How do you get a grip on a protein surface where so many side chains are little more than a methyl group? That was the problem posed by this site on a SnoaL-like domain-containing protein from Streptosporangiales, where alanine-rich helices and nearby loops mix small greasy patches with acidic groups. Our binder was a nanobody, numbered here straight along its chain, as is the target. The structures were all modeled, so take every effect on binding as a prediction, never a measurement.

Here is the target: MATPREIVLAYYDAVDAGDNEALLAMFHPKAVYRRGGYPPIEGADQLRHFYENVRIIAHGSHTVHSAVWQDEHVAARGSFTGVSRDDKDLSAEWADFFVFEDGLIQERTTYFFAPGV

And here is the starting nanobody: QVQLVESGGGLVQPGGSLRLSCAASGFTISNAIMGWYRQAPGKQRELVARFLDEGRTYYADSVKGRFTISGDNAKNTVYLQMNSLKPEDTAVYYCNAFVFTSGPRNRASFYWGQGTQVTVSS

In silico complex, binder last:
Amino acid sequence: MATPREIVLAYYDAVDAGDNEALLAMFHPKAVYRRGGYPPIEGADQLRHFYENVRIIAHGSHTVHSAVWQDEHVAARGSFTGVSRDDKDLSAEWADFFVFEDGLIQERTTYFFAPGV
Amino acid sequence: QVQLVESGGGLVQPGGSLRLSCAASGFTISNAIMGWYRQAPGKQRELVARFLDEGRTYYADSVKGRFTISGDNAKNTVYLQMNSLKPEDTAVYYCNAFVFTSGPRNRASFYWGQGTQVTVSS
Repeated sequence: MATPREIVLAYYDAVDAGDNEALLAMFHPKAVYRRGGYPPIEGADQLRHFYENVRIIAHGSHTVHSAVWQDEHVAARGSFTGVSRDDKDLSAEWADFFVFEDGLIQERTTYFFAPGV
Repeated sequence: QVQLVESGGGLVQPGGSLRLSCAASGFTISNAIMGWYRQAPGKQRELVARFLDEGRTYYADSVKGRFTISGDNAKNTVYLQMNSLKPEDTAVYYCNAFVFTSGPRNRASFYWGQGTQVTVSS
């Protein structure tokens, strides 16, 4: 019933809510997250460590401007505003590409239009 | 009021079978991503299986081929059939639901059951 596109939108909601158990539940345990500023984040333990300990965002909000879905792929783009853990304002324009396997996020790759950090 | 009620846990000998049930209320399981997690003493909770629909399921490597997750929309219930049980399967098993709601922003709410103990012991 839930489509890959719906899962991606719920993923951003979970990230914005700071609900790490919910967002981690959406990843395949062997998933890979690639984004600028970090080495690839591989597997459940590294993903948990990233979201719980490494991610610099204290609070924030993703606005999804568009998302397209075909087969096991979702491409989404939008904007982000937030505050870092040292109280600095953050903003970014981003695009994400997701690959799904077994109904779980197997791969996330983030591209920034103008990196904000 | 979302509720998830697990049942079917118990004590079983190695090689035995158990069937866990998760009865859902307050939402329709066809509008959710359902799953089973387990937590052994001193370990972190780990994903065992997930069910989106009949064609989209996930199993942890440690249980693949032995466990089968299924849903019954008419009974609003998700099952975990556990065969060829091993001592390392001993854990509290939790049902989990990721429930989608409609609205201006796509929202999802995350729910856990109370857990049911599975003990595999000679």

This was our first working design, and it had no reliable placement on the target.

In round 1, the binder bearing R56Q/F100Y/R105H was predicted to underperform the working design. It gave up arginines in CDR2 and CDR3 and added a hydroxyl to a CDR3 ring. Neither version docked convincingly, so no contact could explain the drop.

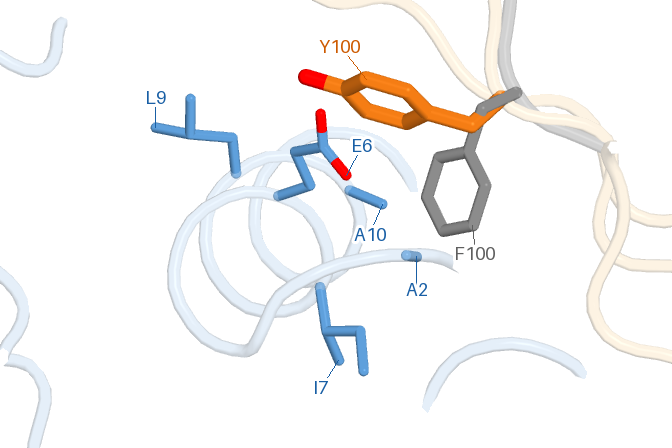
F100Y near target Ala2, Ile7 and Ala10, with the old side chain gray, the new one orange and target residues blue. Each close-up shows one of several predicted models, with close polar atoms joined by dashes; only those that persist from model to model count as bonds in the text.

With Y58G/F100M, in round 2, the binder likely ranked below the working design. Aromatic rings in CDR2 and CDR3 gave way to glycine and flexible methionine, and the placement stayed uncertain.

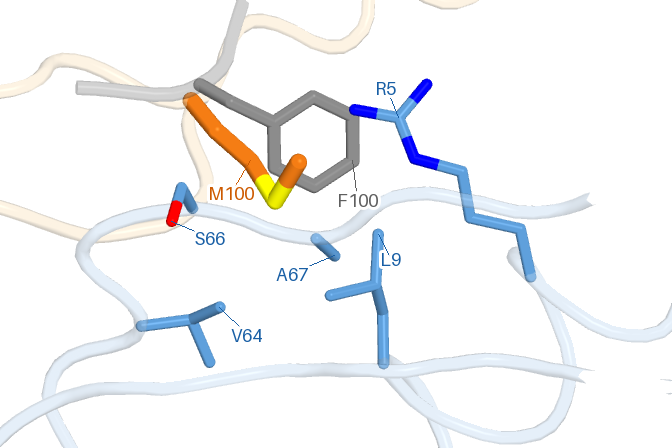
F100M near target Arg5, Leu9 and Val64, with the old binder laid onto the new pose.

Round 3 brought I33F/F98W, a change that seemed to hurt predicted binding. These mutations enlarged hydrophobic side chains in CDR1 and CDR3, but the added bulk produced no dependable interface.

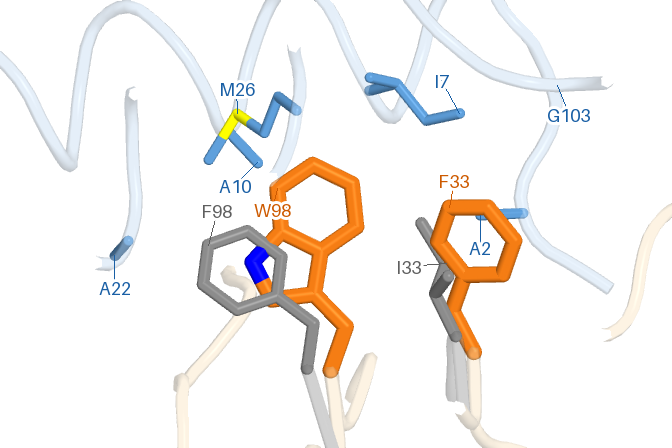
F98W and I33F with target Ile7, Ala10, Ala22, Met26 and Gly103.

In round 4, S30G/R50Y/R105W raised a flag for a possible loss of predicted affinity. Aromatics replaced arginines in CDR2 and CDR3, and CDR1 gained a glycine. Again, there were no trustworthy contacts to interpret.

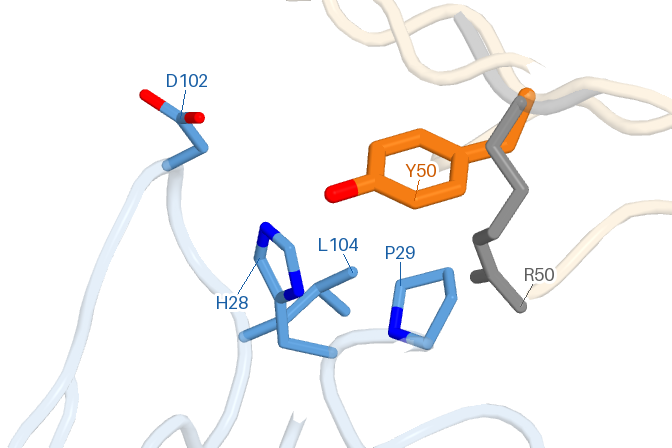
R50Y near target His28, Pro29 and Leu104, with the old binder laid onto the new pose.

Round 5's R56N/Y58V/R107Y likely disfavored complex formation in the model. It shortened side chains in CDR2 and traded a CDR3 charge for a ring, without settling where the nanobody sat.

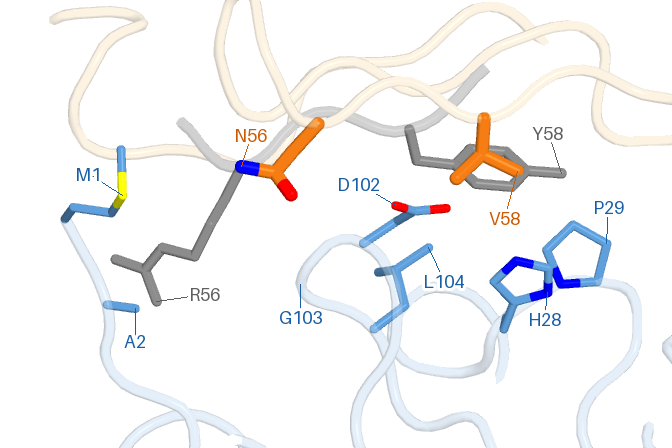
Y58V and R56N with target His28, Pro29, Asp102 and Gly103.

In round 6, the binder bearing D53W was expected to fall short of the working design. Swapping a CDR2 carboxylate for an indole left the pose unresolved, and we kept the starting sequence.

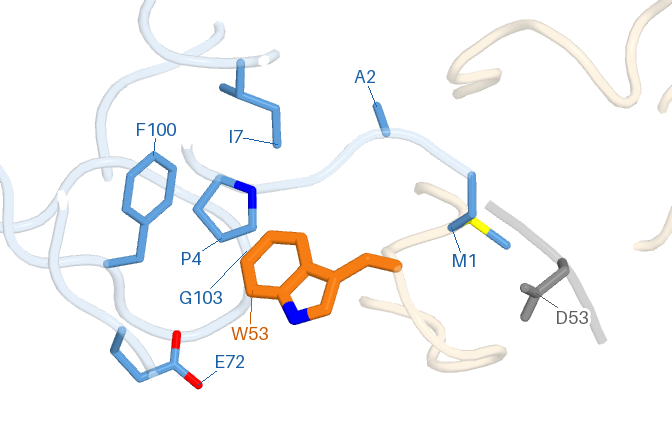
D53W near target Met1, Ala2 and Ile7, with the old binder laid onto the new pose.

With A108Y, in round 7, the predicted binding rose above that of the working design. A credible pose appeared, in which this CDR3 tyrosine lay against target Asp13, Ala14, Asp19 and Ala22 and hydrogen-bonded to Asp19. Tyrosine plausibly suited the spot because its ring can cover alanines while its hydroxyl meets a carboxylate. This mutation came alone, so it earned the credit, and we carried it forward.

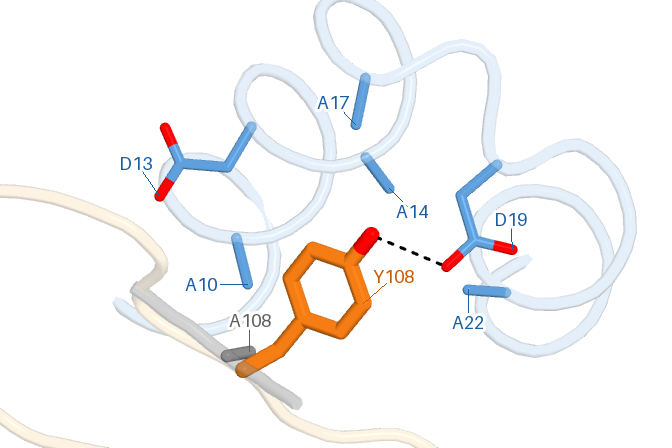
A108Y with target Asp13, Ala14, Asp19 and Ala22.

Round 8's F98Y/F100Y/N106T seemed to hurt modeled binding badly. Binder Phe98 had rested on target Ala10, Ala22 and Met26, and Phe100 on target Ala2, Ile7 and Ala10, while binder Asn106 only grazed target Asp13. The variant lost its defined pose. Perhaps the new ring hydroxyls lacked partners on that nonpolar surface, though the mutations could not be separated.

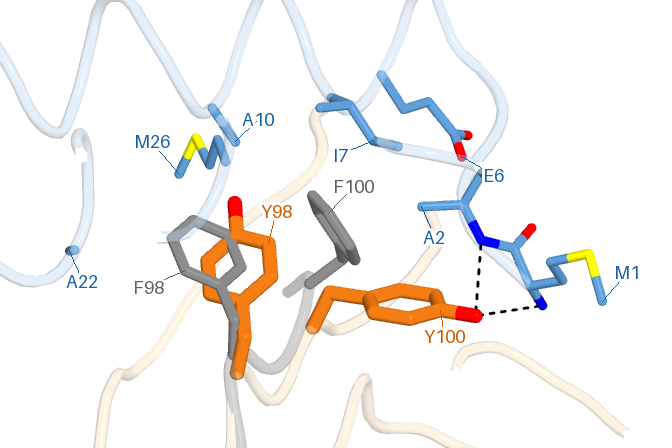
F98Y and F100Y with target Ile7, Ala10, Ala22 and Met26.

Round 9 flagged F100T/Y108P for a large possible loss of computed affinity. This removed both the ring over target Ile7 and the tyrosine bonded to target Asp19, and no reliable pose remained. Threonine and proline probably could not cover the same ground.

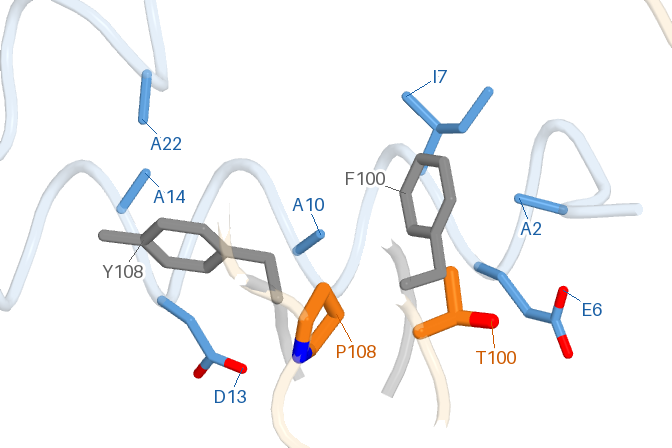
Y108P and F100T with target Ile7, Ala10, Asp13 and Ala14.

In round 10, L52G/Y108A was predicted to disfavor complex formation strongly. Binder Leu52, in CDR2, had leaned on target Gly103, and Tyr108 had supplied the bond to target Asp19. With both trimmed away, the placement became uncertain again. Undoing the mutation that first brought a pose was a plausible cause, but losing the leucine may also have mattered.

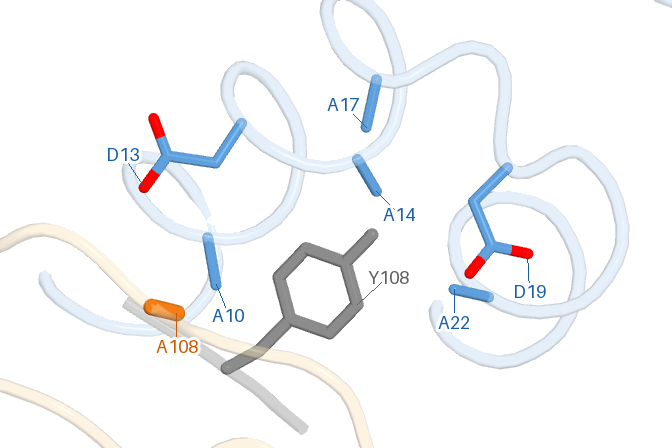
Y108A with target Asp13, Ala14, Asp19 and Ala22.

The binder bearing F98W/F100W/Y108K, in round 11, was predicted to trail the working design by a wide margin. You might expect lysine to welcome target Asp13 and Asp19, yet no convincing complex formed. The indoles may have been too large where the phenyl rings had fitted, or the tyrosine may have been missed.

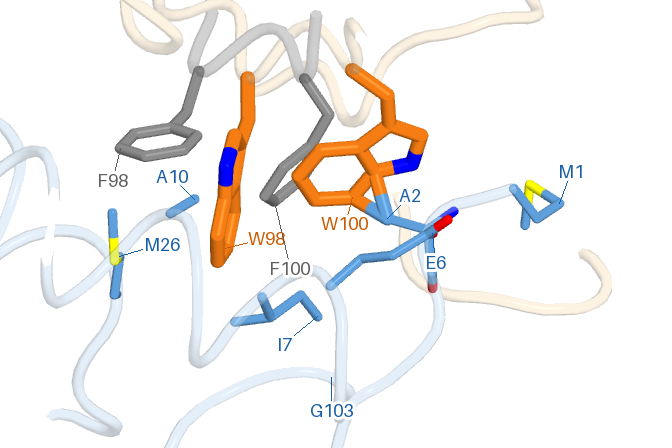
F98W and F100W with target Ala2, Ile7, Ala10 and Met26.

With F98N/S102T, in round 12, the modeled binder ranked far above the working design. Where Phe98 had spread across target Ala10, Ala22 and Met26, Asn98 hydrogen-bonded to the backbone of target Ala22. Binder residue 102, also in CDR3, made no steady contact as either serine or threonine.

Now look at the neighbors. Binder Phe100 reached target Met26, binder Asn31 bonded to the backbone of target Met1, and the backbone of binder Asn106 bonded to target Asp13, although binder Asp53 let go of Met1. A small amide may have let the loop settle while reaching backbone that small alanines leave accessible. That made Asn98 the likelier contributor, though it was not isolated. Both mutations went forward.

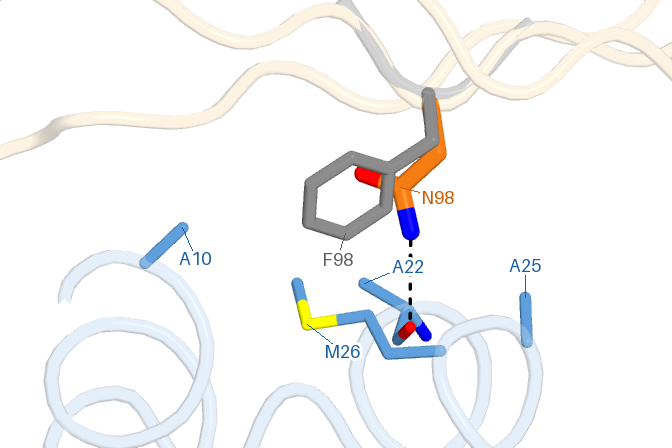
F98N with target Ala10, Ala22, Ala25 and Met26.

Round 13's R50T/N106P/Y108A seemed to help predicted binding. Binder Arg50, in CDR2, had bonded to the backbone of target Ala25 and Phe27 and touched Ala25 and Leu104; threonine only brushed Leu104. Binder Pro106 exchanged the backbone bond to target Asp13 for packing against target Glu6 and Leu9. Ala108 gave up the bond to target Asp19 and kept only glancing contacts.

Elsewhere, binder Asp53 regained target Met1 and Asn98 picked up target Ala25, while binder Arg107 lost its contacts with target Leu9 and Ala10 and its backbone bond to Asp13. So hydrogen bonds disappeared and the prediction improved, which the contacts alone did not explain. Proline may have stiffened CDR3 in a useful shape. All three mutations were kept, and Tyr108 was evidently dispensable in this setting.

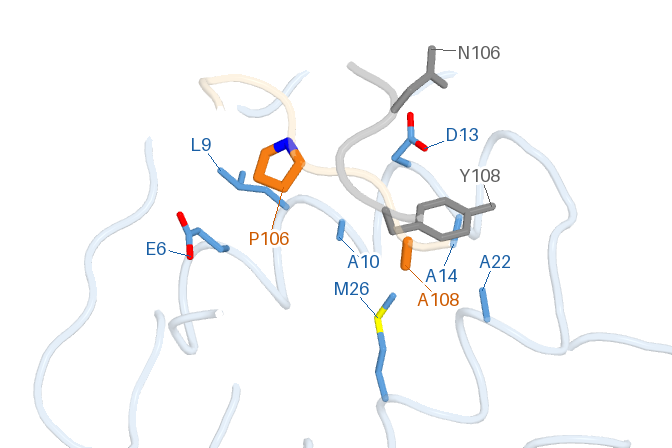
Y108A and N106P with target Glu6, Leu9, Asp13 and Ala22.

Round 14 flagged N98F/F110N for a steep possible drop in predicted affinity. Binder Asn98 had bonded to target Ala22, and Phe110, in CDR3, had covered target Glu21, Ala22 and Ala25. After ring and amide changed places, the pose was no longer dependable, suggesting that their exact positions along that helix mattered.

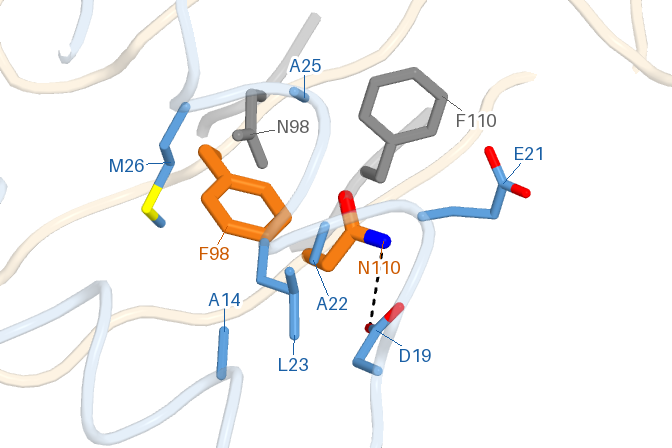
N98F and F110N with target Glu21, Ala22, Ala25 and Met26.

In round 15, S30G/N98R/A108K likely disfavored the modeled complex heavily. Binder Ser30, in CDR1, and Ala108 had made only faint contacts, whereas Asn98 sat against target Ala22 and Ala25. The variant had no secure placement. Long, charged arginine may have fitted poorly there, whatever the other mutations did.

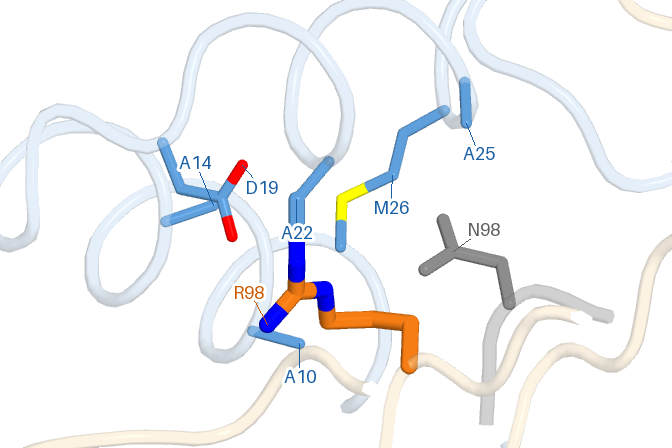
N98R with target Asp19, Ala22, Ala25 and Met26.

The binder bearing N31L/Y58F/F100W, in round 16, was expected to do far worse than the working design. Leucine removed the amide of binder Asn31, which had bonded to target Met1. Binder Tyr58, lying against target His28, Pro29 and Asp102, lost its hydroxyl, and tryptophan enlarged the ring over target Ile7 and Met26. Any of these could have cost the pose, which became unreliable.

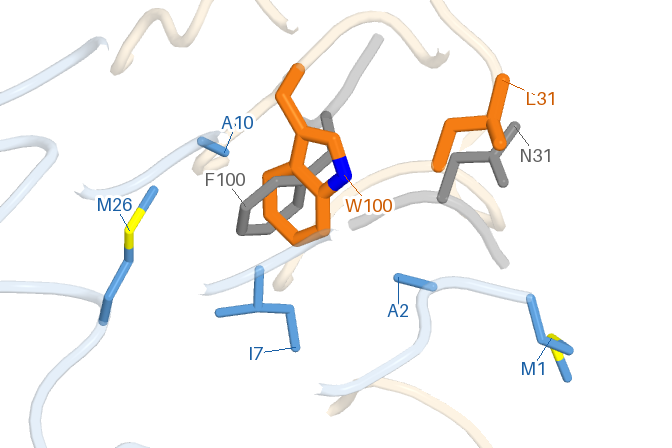
F100W and N31L with target Met1, Ala2, Ile7 and Met26.

With S30T/Y58H/N98F, in round 17, predicted binding fell far below that of the working design, and no clear pose survived. Histidine offered target Pro29 a smaller, more polar ring, and phenylalanine could not make the side-chain bond to target Ala22. Both looked likelier culprits than the lightly engaged binder position 30.

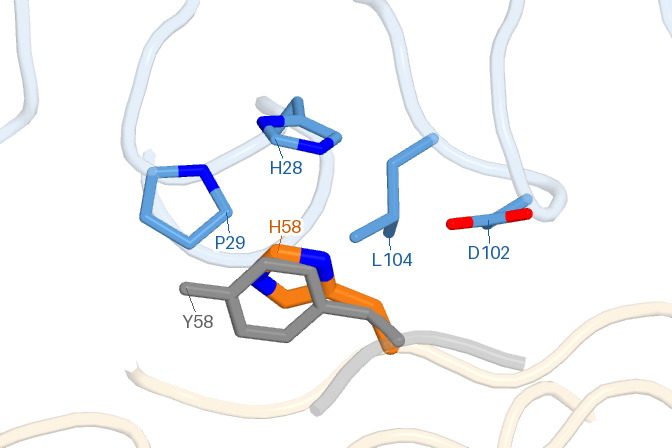
Y58H with target His28, Pro29, Asp102 and Leu104.

Round 18's D53W/N98L seemed to hurt computed binding severely. This variant did hold a pose. Binder Trp53 extended from target Met1 to Ala2 and Ile7, and Leu98 touched target Ala22, Ala25 and Met26. But the bond to the Ala22 backbone vanished, binder Arg56 lost target Gly103, and binder Arg107 lost target Asp13. Leucine is close to asparagine in size, so the missing amide was a reasonable suspect, although D53W had also fared poorly alone in the starting sequence.

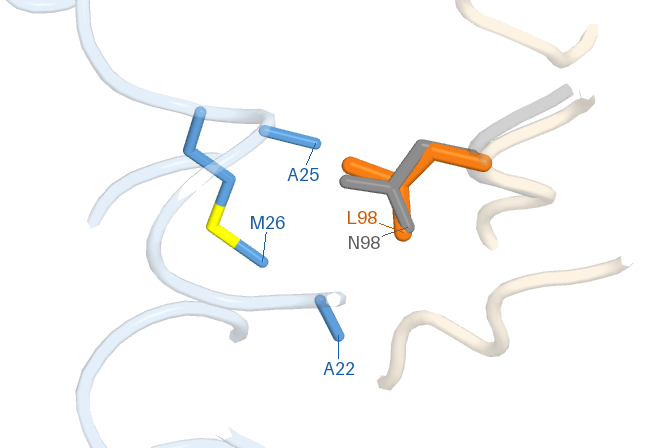
N98L with target Ala22, Ala25 and Met26.

In round 19, S30G/Y58H/N98P drew a flag for a major possible loss of predicted affinity. It shrank the ring against target Pro29, removed the serine grazing target Met1 and Ala2, and replaced the amide at target Ala22 with proline, which might also have distorted CDR3. The nanobody could not be placed with confidence.

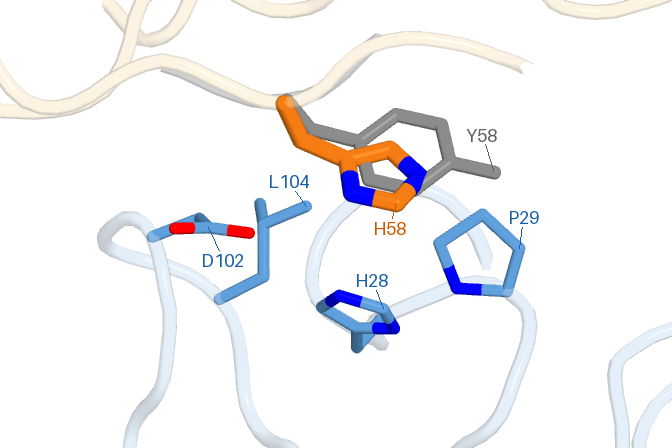
Y58H near target His28, Pro29 and Asp102, with the variant laid onto the earlier design's pose.

The best design overall was therefore the one from round 13, carrying R50T/F98N/S102T/N106P, with position 108 back at alanine. It was predicted to bind far better than the start, through a confidently modeled interface.

Here is its sequence: QVQLVESGGGLVQPGGSLRLSCAASGFTISNAIMGWYRQAPGKQRELVATFLDEGRTYYADSVKGRFTISGDNAKNTVYLQMNSLKPEDTAVYYCNANVFTTGPRPRASFYWGQGTQVTVSS

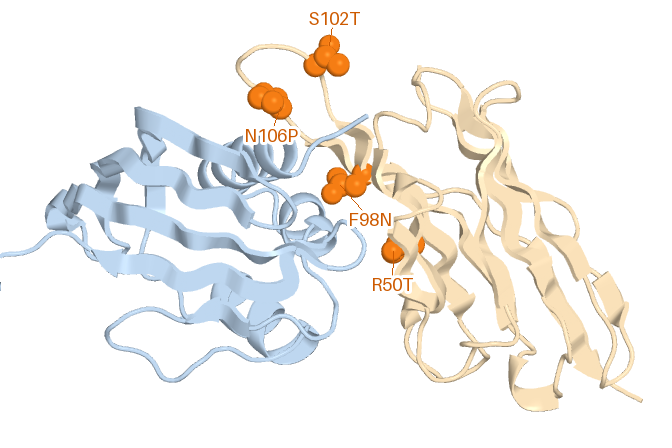
The whole final complex, with the target pale blue, the binder pale orange and side chains that differ from the start as orange spheres.

So what did this target want? Along its helices, the predictions favored a small hydrogen-bonding side chain between hydrophobic rings: binder Asn98 at the backbone of target Ala22, Phe100 over target Ala2, Ile7, Ala10 and Met26, and Phe110 over target Glu21, Ala22 and Ala25. Compact binder Pro106 met target Glu6 and Leu9, and Arg107 lay against target Asp13. Tyrosine at binder position 108 helped establish a pose, but alanine later sufficed.

At the target's loops, the preferred design bonded binder Asn31 and Arg56 to the backbone of target Met1 and Ala2, respectively. Binder Tyr58 and framework Leu47 covered target Pro29, binder Leu52 and Ile33 met target Gly103 and Leu104, and framework Asp61 formed a salt bridge with target Lys30.

The predictions argued against replacing binder Phe100 or Tyr58, against tryptophan at binder positions 53 and 98, and against trading Asn98 for something greasy, charged or rigid. Most of those mutations came in combination, so each warning is tentative. Overall, the models favored well-fitted rings and polar groups that reached the target's backbone over extra hydrophobic bulk.